Scientist: The target is a bacterial DUF4099 domain-containing protein: MNQNDNRIFRKEDLDWKELETIGIHKEELEKSGDMELLLQGEETETVPLKIRTSALRLTMDATLRITVGTDGKPVMEINGISPEAESEAGG

The starting binder is an antibody Fv: VH: QVQLVQSGAEVKKPGASVKVSCKASGYTFTSHFMHWVRQAPGQGLEWMGRIDPNYGNAKYAPRLQDRVTMTRDTSTSTVYMELSSLRSEDTAVYYCARFHKVNIVYWGQGTTVTVSS VL: DVVMTQSPLSLPVTLGQPASISCKSSQSLVNSSGYNLLNWFQQRPGQSPRRLIYWASTRDSGVPDRFSGSGSGTDFTLKISRVEAEDVGVYYCMQTLLAIRTFGQGTRLEIK

Folding the sequences together gives this model.
Amino acid sequence: MNQNDNRIFRKEDLDWKELETIGIHKEELEKSGDMELLLQGEETETVPLKIRTSALRLTMDATLRITVGTDGKPVMEINGISPEAESEAGG
Amino acid sequence: QVQLVQSGAEVKKPGASVKVSCKASGYTFTSHFMHWVRQAPGQGLEWMGRIDPNYGNAKYAPRLQDRVTMTRDTSTSTVYMELSSLRSEDTAVYYCARFHKVNIVYWGQGTTVTVSS
Amino acid sequence: DVVMTQSPLSLPVTLGQPASISCKSSQSLVNSSGYNLLNWFQQRPGQSPRRLIYWASTRDSGVPDRFSGSGSGTDFTLKISRVEAEDVGVYYCMQTLLAIRTFGQGTRLEIK
Repeated sequence: MNQNDNRIFRKEDLDWKELETIGIHKEELEKSGDMELLLQGEETETVPLKIRTSALRLTMDATLRITVGTDGKPVMEINGISPEAESEAGG
Repeated sequence: QVQLVQSGAEVKKPGASVKVSCKASGYTFTSHFMHWVRQAPGQGLEWMGRIDPNYGNAKYAPRLQDRVTMTRDTSTSTVYMELSSLRSEDTAVYYCARFHKVNIVYWGQGTTVTVSS
Repeated sequence: DVVMTQSPLSLPVTLGQPASISCKSSQSLVNSSGYNLLNWFQQRPGQSPRRLIYWASTRDSGVPDRFSGSGSGTDFTLKISRVEAEDVGVYYCMQTLLAIRTFGQGTRLEIK
């Protein structure tokens, strides 16, 4: 339909096979509605990332945004979440 | 268990400002957007905006963007909604809500703001 | 903004009878994978709203199966198969396609 009126990026602008390897799953973003936000250039809500390689295991929460890199190409920006709101030990 | 506890009722005169707080507990405060929704007496729900409490950036409904400011304090797990240049039509119950697209949605208890001359 | 239009605005129903509420959006709410980004909320008198339905047709946890959602694109329906006394309240649709969320005007369900 006419969803494209608010979109400034296309899904094809990003390498989803590469993003899958770092825990960014295309299907989950579509189910959550975060894909529509991404394609509009908006920040997503929190997305859990689980990254697993032969040398690395990482579990974190992040928000995502598609931005334009210095070469003019779309890139996925990953913004990590600080858990300090629940910590009382440091304060 | 997730709780959103809002500040108490306010009575204001036209032209003043009001700042409503919403204290979150039972989850990682910085991991979820907080939304604000208001409801005038006998009327429907109006989405006001949302804040990312991790970075502090907000997005507002265009109708309100000139008068609303959302902030947060991560050390107290609290978000704030401030509405300025109050008018009688701003009389409403103001809710904070954690919207989760596929999981349970949580709402604060609501804060009544009355604007009267 | 996406305008959400509900009908009827007032819905008196006899206990045990079905109820149907319409919600129309000014633009399609279906995403590229076929999910409809449309929620239904219930607000009982004196209470905060409660989500009933997401993705147009998926019941939220703890919502009785007498509530069902249907529709796609721009036209959506909430149905209650047999209205009970506890169903009194106002029902709202809300779109989540855009970052700027918008609600319908609400449908007040009353027992006659």

Where do they meet?

Colleague: The heavy chain covers an acidic target loop, Glu42 to Thr46, and reaches the region around target Gly80. The light chain lies mainly along the target's largely helical stretch from Glu30 to Gln40. Numbering runs sequentially along each chain. Every structure and outcome here is predicted, with no measurements involved.

Scientist: Does tyrosine in place of heavy-chain Phe33 weaken or strengthen the association?

Colleague: It is predicted to weaken it. This CDR-H1 ring rests against target Glu43, Thr44 and Glu45. The mutant has no reliable pose, but the added hydroxyl may crowd that fit. The starting design remains the current lead.

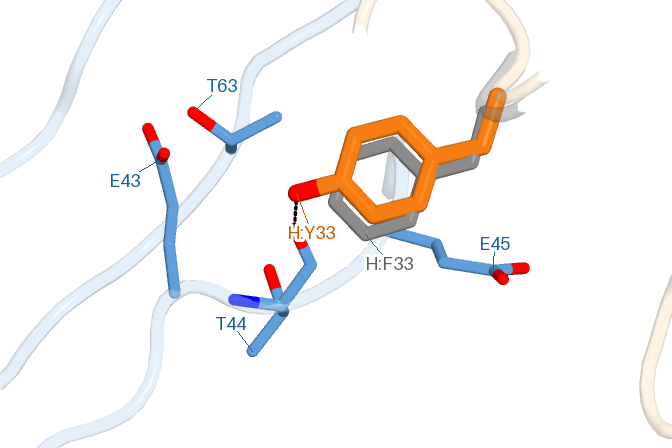
Tyrosine (orange) in place of heavy-chain Phe33 (gray), with target Glu43, Thr44 and Glu45 (blue). Dashes in these pictures mark polar contacts in a single prediction; the text follows the consensus of the predictions, so the two can differ.

Scientist: Would poorer binding be expected with arginine in place of light-chain Ser33?

Colleague: Yes, weaker binding is predicted. The CDR-L1 serine lies against target Glu30 and hydrogen-bonds to it. Arginine offers a complementary charge but may be too long, and its placement is uncertain.

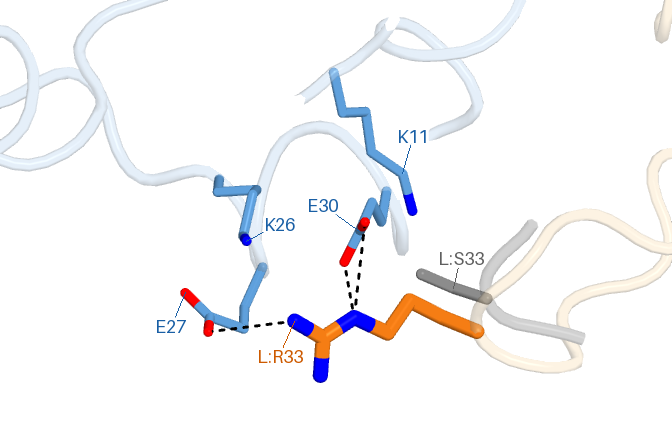
Arginine in place of light-chain Ser33, with target Lys11, Glu27 and Glu30.

Scientist: Is histidine in place of heavy-chain Phe33 beneficial, detrimental or neutral?

Colleague: Detrimental, by prediction, with no dependable structure to inspect. Histidine and tyrosine both add polarity, so the target loop may prefer a plain hydrophobic ring.

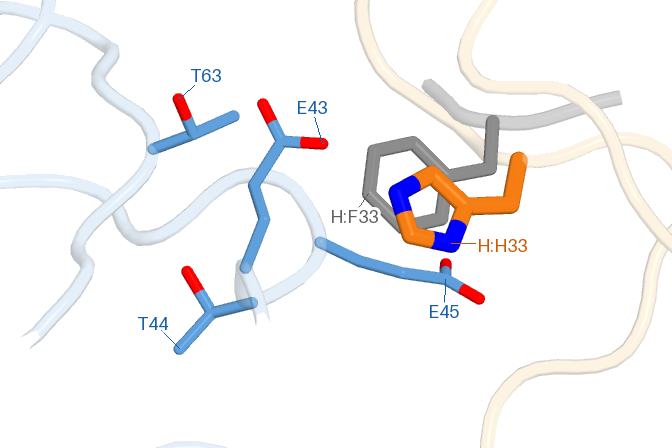
Histidine in place of heavy-chain Phe33, with target Glu43, Thr44 and Glu45.

Scientist: Characterise the outcome of serine in place of light-chain Arg101.

Colleague: Impaired binding is predicted. This CDR-L3 arginine only grazes target Glu45, and the mutant's pose is unresolved, so contacts explain little. Positive charge near the acidic loop may help.

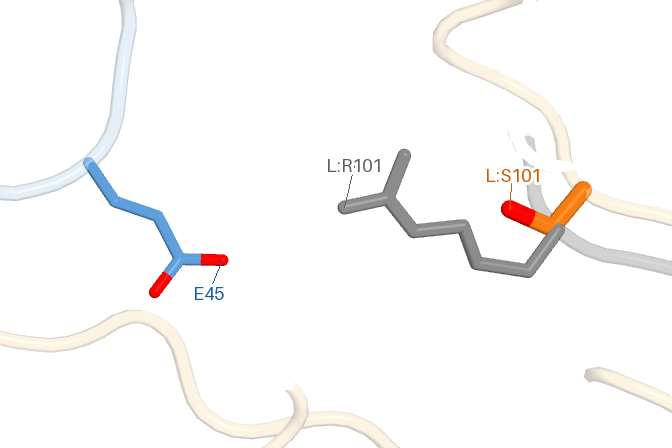
Serine in place of light-chain Arg101, with target Glu45.

Scientist: Tell me whether aspartate in place of heavy-chain Thr30 leaves binding better or worse.

Colleague: Worse, as computed. The CDR-H1 threonine hydrogen-bonds to the backbone of target Ser82. Aspartate lacks its hydroxyl and brings negative charge toward an acidic target, though no trustworthy pose confirms either explanation.

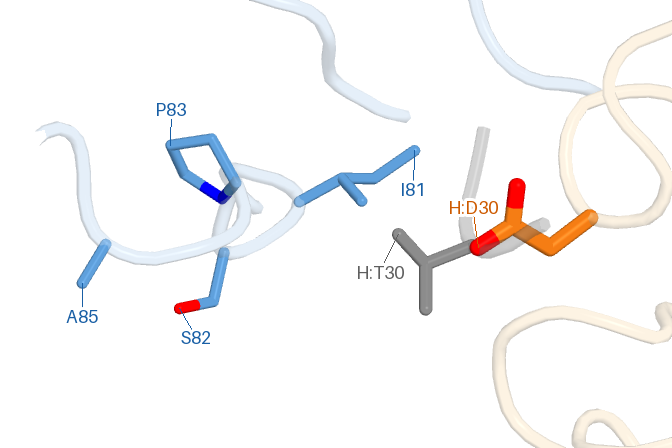
Aspartate in place of heavy-chain Thr30, with target Ile81, Ser82 and Pro83.

Scientist: Does tyrosine in place of heavy-chain Asn57 make this a weaker binder?

Colleague: Yes, weaker in the prediction. The CDR-H2 asparagine hydrogen-bonds to target Glu43. The mutant cannot be placed with confidence, but a bulky ring probably struggles to reproduce that short polar link.

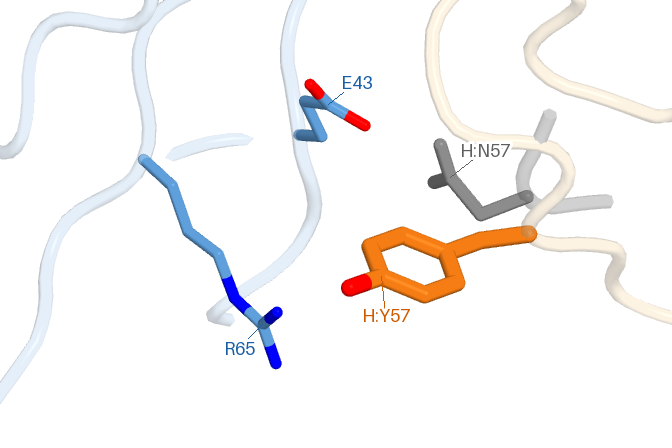
Tyrosine in place of heavy-chain Asn57, with target Glu43 and Arg65.

Scientist: Does tyrosine in place of heavy-chain Thr28 weaken or strengthen the association?

Colleague: It weakens the modelled association. This CDR-H1 threonine merely brushes target Pro83, and the mutant's arrangement is uncertain, so the contacts leave the loss unexplained.

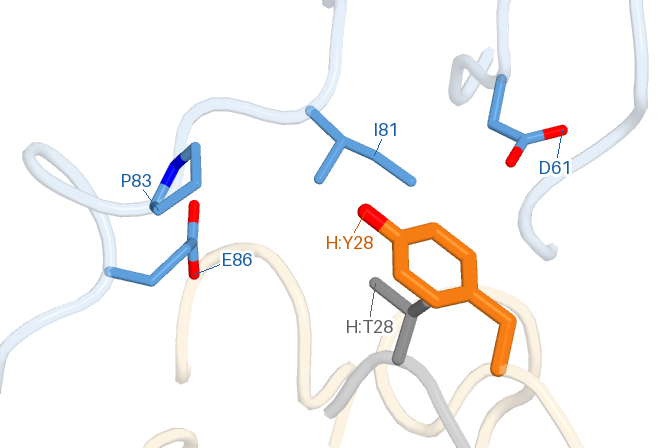
Tyrosine in place of heavy-chain Thr28, with target Ile81, Pro83 and Glu86.

Scientist: Would weaker binding be expected with histidine in place of light-chain Tyr35?

Colleague: Yes, that is the prediction. The CDR-L1 tyrosine leans on target Lys31. A smaller ring may cover the lysine less well, although no clear pose emerges.

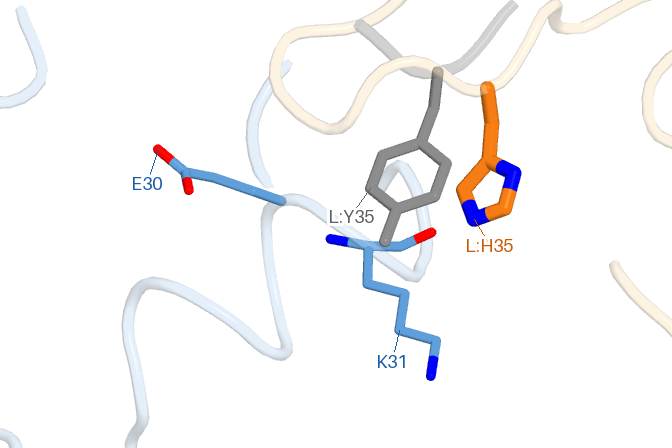
Histidine in place of light-chain Tyr35, with target Glu30 and Lys31.

Scientist: Choose a label for glutamate in place of light-chain Tyr35: beneficial, detrimental or neutral.

Colleague: The predicted effect is detrimental. Glutamate could in principle pair with target Lys31, but target Glu30 is adjacent and the geometry is unsettled. Both replacements suggest that the broad aromatic surface matters.

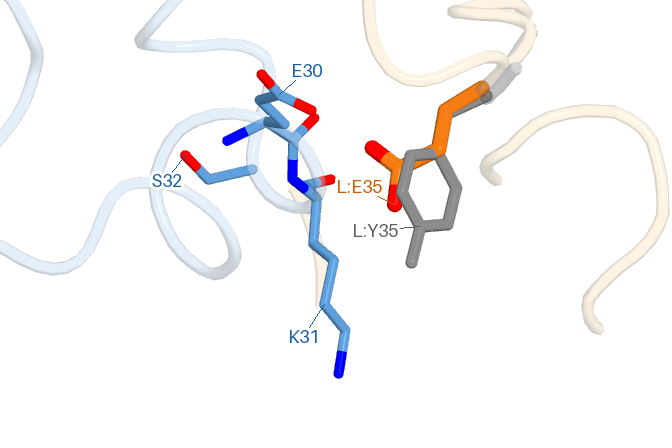
Glutamate in place of light-chain Tyr35, laid onto the earlier design's pose, with target Glu30 and Lys31.

Scientist: How would you characterise histidine in place of heavy-chain Tyr55?

Colleague: Predicted binding is about unchanged. Either CDR-H2 ring sits against target Asn79. A hydrogen bond to the backbone of target Gly80 gives way to one with target Glu43, apparently an even trade. The current lead keeps tyrosine.

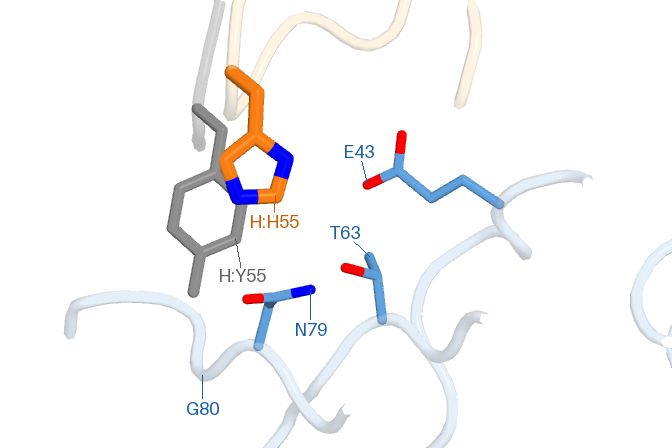
Histidine in place of heavy-chain Tyr55, with target Glu43, Asn79 and Gly80.

Scientist: Is binding better or worse with serine in place of light-chain Asn31?

Colleague: Better in the prediction, and this mutant becomes the current lead. Serine gives up a hydrogen bond to the backbone of target Glu30 but stays against target Glu36. The binder shifts, and the backbone of neighbouring light-chain Ser32 gains hydrogen bonds to target Lys11 and Glu36, while light-chain Leu37 leaves target Gly33. The smaller side chain may let CDR-L1 settle more favourably.

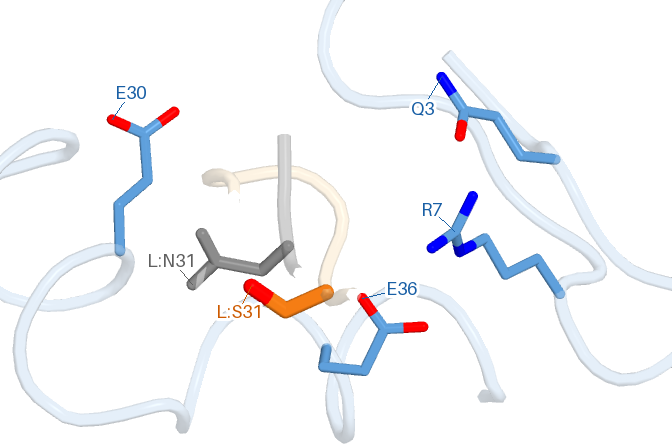
Serine in place of light-chain Asn31, with target Glu30 and Glu36.

Scientist: Do tyrosines in place of both heavy-chain Phe33 and light-chain Leu97 make a weaker binder?

Colleague: Yes, it is expected to be weaker. In the current lead, the phenylalanine covers the acidic loop and its backbone bonds to target Glu45. The CDR-L3 leucine meets target Glu36, with a backbone hydrogen bond to target Gln40. The mutant lacks a credible pose, and since the heavy-chain replacement is predicted to hurt alone, the light-chain one cannot be judged.

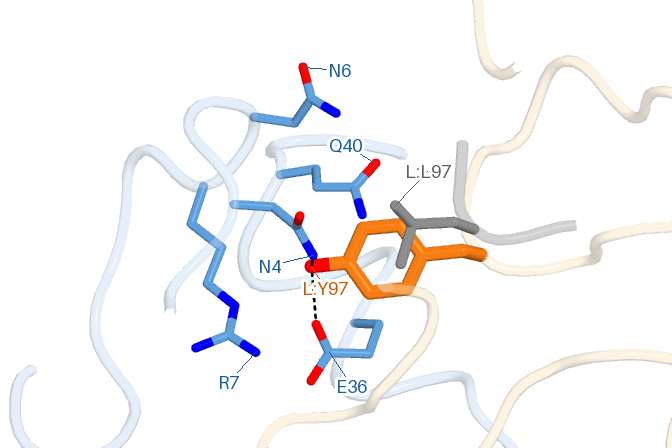
Tyrosine in place of light-chain Leu97, with target Asn4, Glu36 and Gln40.

Scientist: Does glycine in place of light-chain Ser33 weaken or strengthen the association?

Colleague: It strengthens the predicted association and joins the current lead. By now the serine only rests against target Glu30, without its earlier hydrogen bond, and glycine hardly reaches that residue. Elsewhere, heavy-chain Lys101 gains a salt bridge to target Glu45. Together with the arginine result, this suggests that CDR-L1 prefers little bulk here.

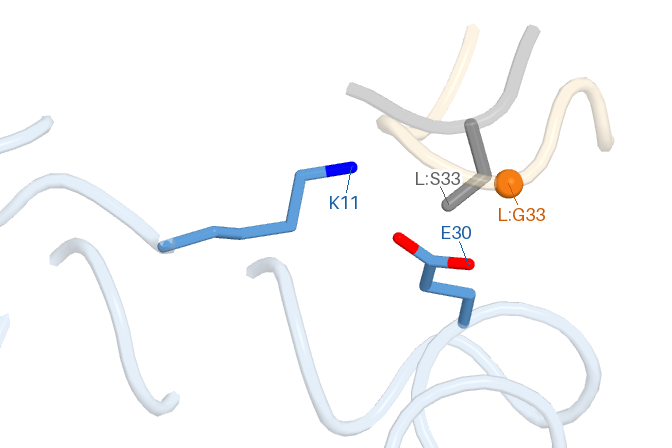
Glycine in place of light-chain Ser33, with target Lys11 and Glu30.

Scientist: Would poorer binding be expected with valine in place of heavy-chain Asp52?

Colleague: Yes, weaker binding is predicted. The CDR-H2 aspartate lies against target Glu43 despite their like charges. Valine removes the repulsion but scarcely reaches that glutamate. Heavy-chain Phe33 also loses contact with it, and light-chain Ser32 loses a hydrogen bond to target Glu36. Those losses may outweigh the electrostatic relief.

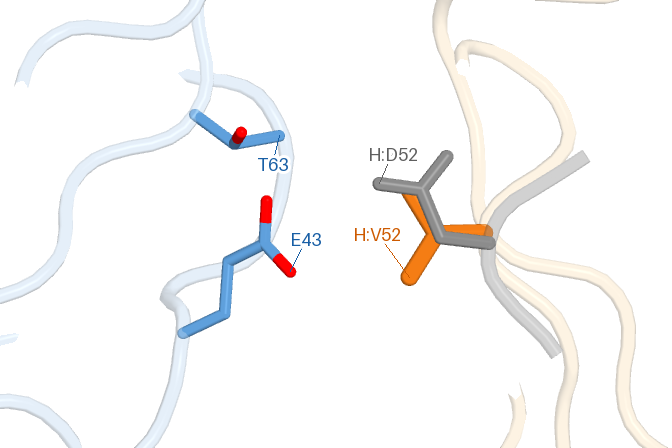
Valine in place of heavy-chain Asp52, with target Glu43 and Thr63.

Scientist: Take serine in place of heavy-chain Phe99 with leucine in place of light-chain Thr96: beneficial, detrimental or neutral?

Colleague: Strongly beneficial in the prediction, so both enter the current lead. The CDR-H3 phenylalanine only skims target Glu45, whereas serine hydrogen-bonds to it, a hydroxyl being a natural partner for a carboxylate. The CDR-L3 position makes no lasting target contact with either side chain.

The binder repositions. Heavy-chain Val102 and light-chain Trp55 settle against target Gly33, and the tryptophan bonds to the backbone of target Lys31. Heavy-chain Lys101 loses its salt bridges to target Asp34 and Glu45, and light-chain Ser32 loses a hydrogen bond to target Glu36. The leucine could contribute indirectly, so neither replacement can take sole credit.

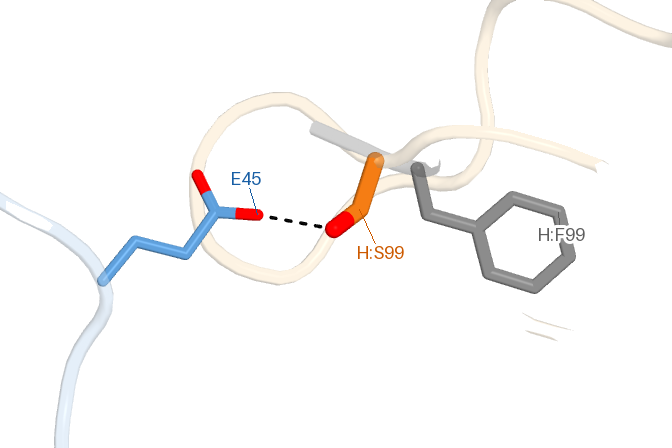
Serine in place of heavy-chain Phe99, with target Glu45.

Scientist: Characterise lysine in place of heavy-chain His32 combined with tryptophan in place of light-chain Ser32.

Colleague: Predicted binding is severely impaired. Lysine still touches target Glu45 but loses histidine's hydrogen bond to it. Tryptophan spreads over target Arg7, Lys11 and Leu39, keeping the backbone bond to target Glu36 but losing the one to Lys11. Heavy-chain Tyr55 gains a hydrogen bond to target Thr63. The new contacts seem poor compensation, though the blame cannot be divided between the replacements.

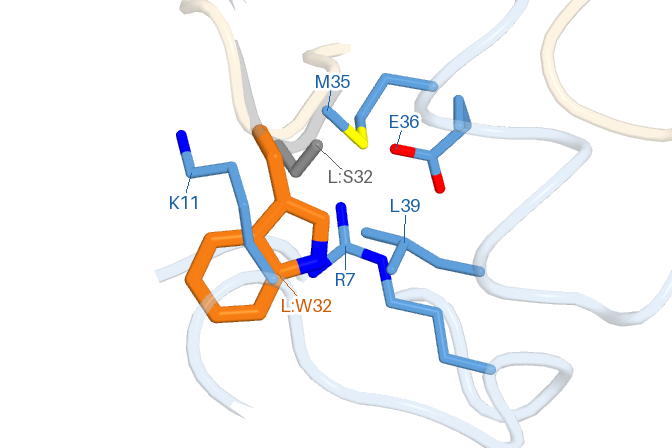
Tryptophan in place of light-chain Ser32, with target Arg7, Lys11, Glu36 and Leu39.

Scientist: Tell me whether aspartate in place of heavy-chain Phe33 leaves binding better or worse.

Colleague: Far worse, as computed, with no convincing pose. It removes the ring lying across target Glu43 to Glu45 and presumably puts negative charge beside those glutamates.

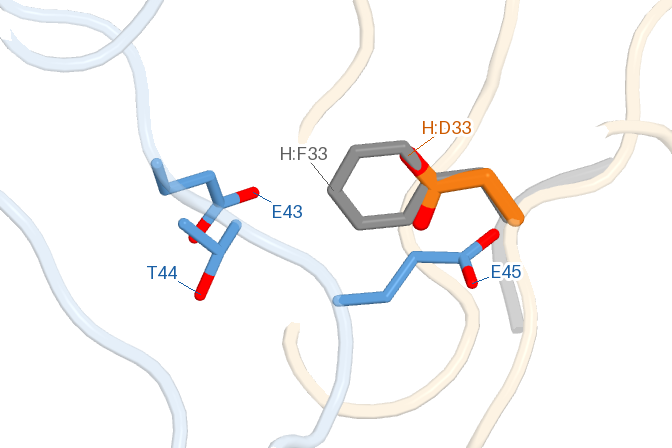
Aspartate in place of heavy-chain Phe33, laid onto the earlier design's pose, with target Glu43, Thr44 and Glu45.

Scientist: Which design is best overall?

Colleague: The one carrying heavy-chain Ser99 and light-chain Ser31, Gly33 and Leu96, which has a confidently modelled interface and is predicted to bind far better than the start: VH: QVQLVQSGAEVKKPGASVKVSCKASGYTFTSHFMHWVRQAPGQGLEWMGRIDPNYGNAKYAPRLQDRVTMTRDTSTSTVYMELSSLRSEDTAVYYCARSHKVNIVYWGQGTTVTVSS VL: DVVMTQSPLSLPVTLGQPASISCKSSQSLVSSGGYNLLNWFQQRPGQSPRRLIYWASTRDSGVPDRFSGSGSGTDFTLKISRVEAEDVGVYYCMQLLLAIRTFGQGTRLEIK

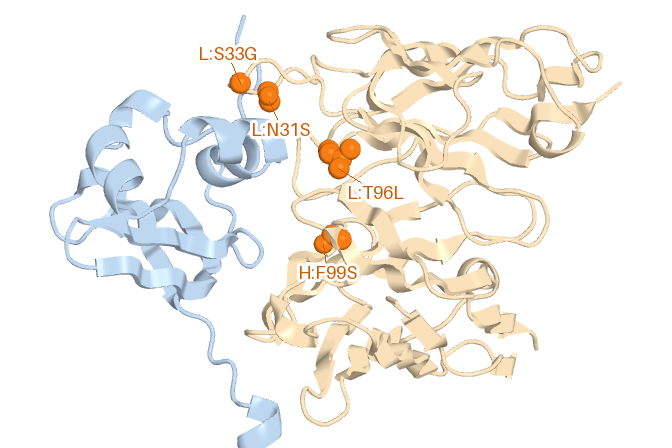
The final complex, with the target pale blue, the binder pale orange and side chains that differ from the start as orange spheres.

Scientist: What does this target want from a binder?

Colleague: At the acidic loop, the predictions favour a hydrophobic ring surrounded by polar partners. Heavy-chain Phe33 supplies the ring, heavy-chain His32 and Ser99 hydrogen-bond to target Glu45, heavy-chain Asn57 bonds to target Glu43, and heavy-chain Lys59 pairs with target Glu42. That serine is supported only in combination with light-chain Leu96.

Along the helical stretch, they favour small residues at light-chain positions 31 to 33, with backbone bonds to target Lys11 and Glu36. Aromatic light-chain Tyr35 and Trp55 cover this surface, alongside aliphatic light-chain Leu97 and heavy-chain Val102.

They argue against bulk in that CDR-L1 segment or at heavy-chain positions 28 and 57, added polarity at heavy-chain position 33, and aspartate at heavy-chain position 30. They also favour keeping heavy-chain Asp52 and light-chain Arg101, although one faces a like charge and the other hardly meets the target.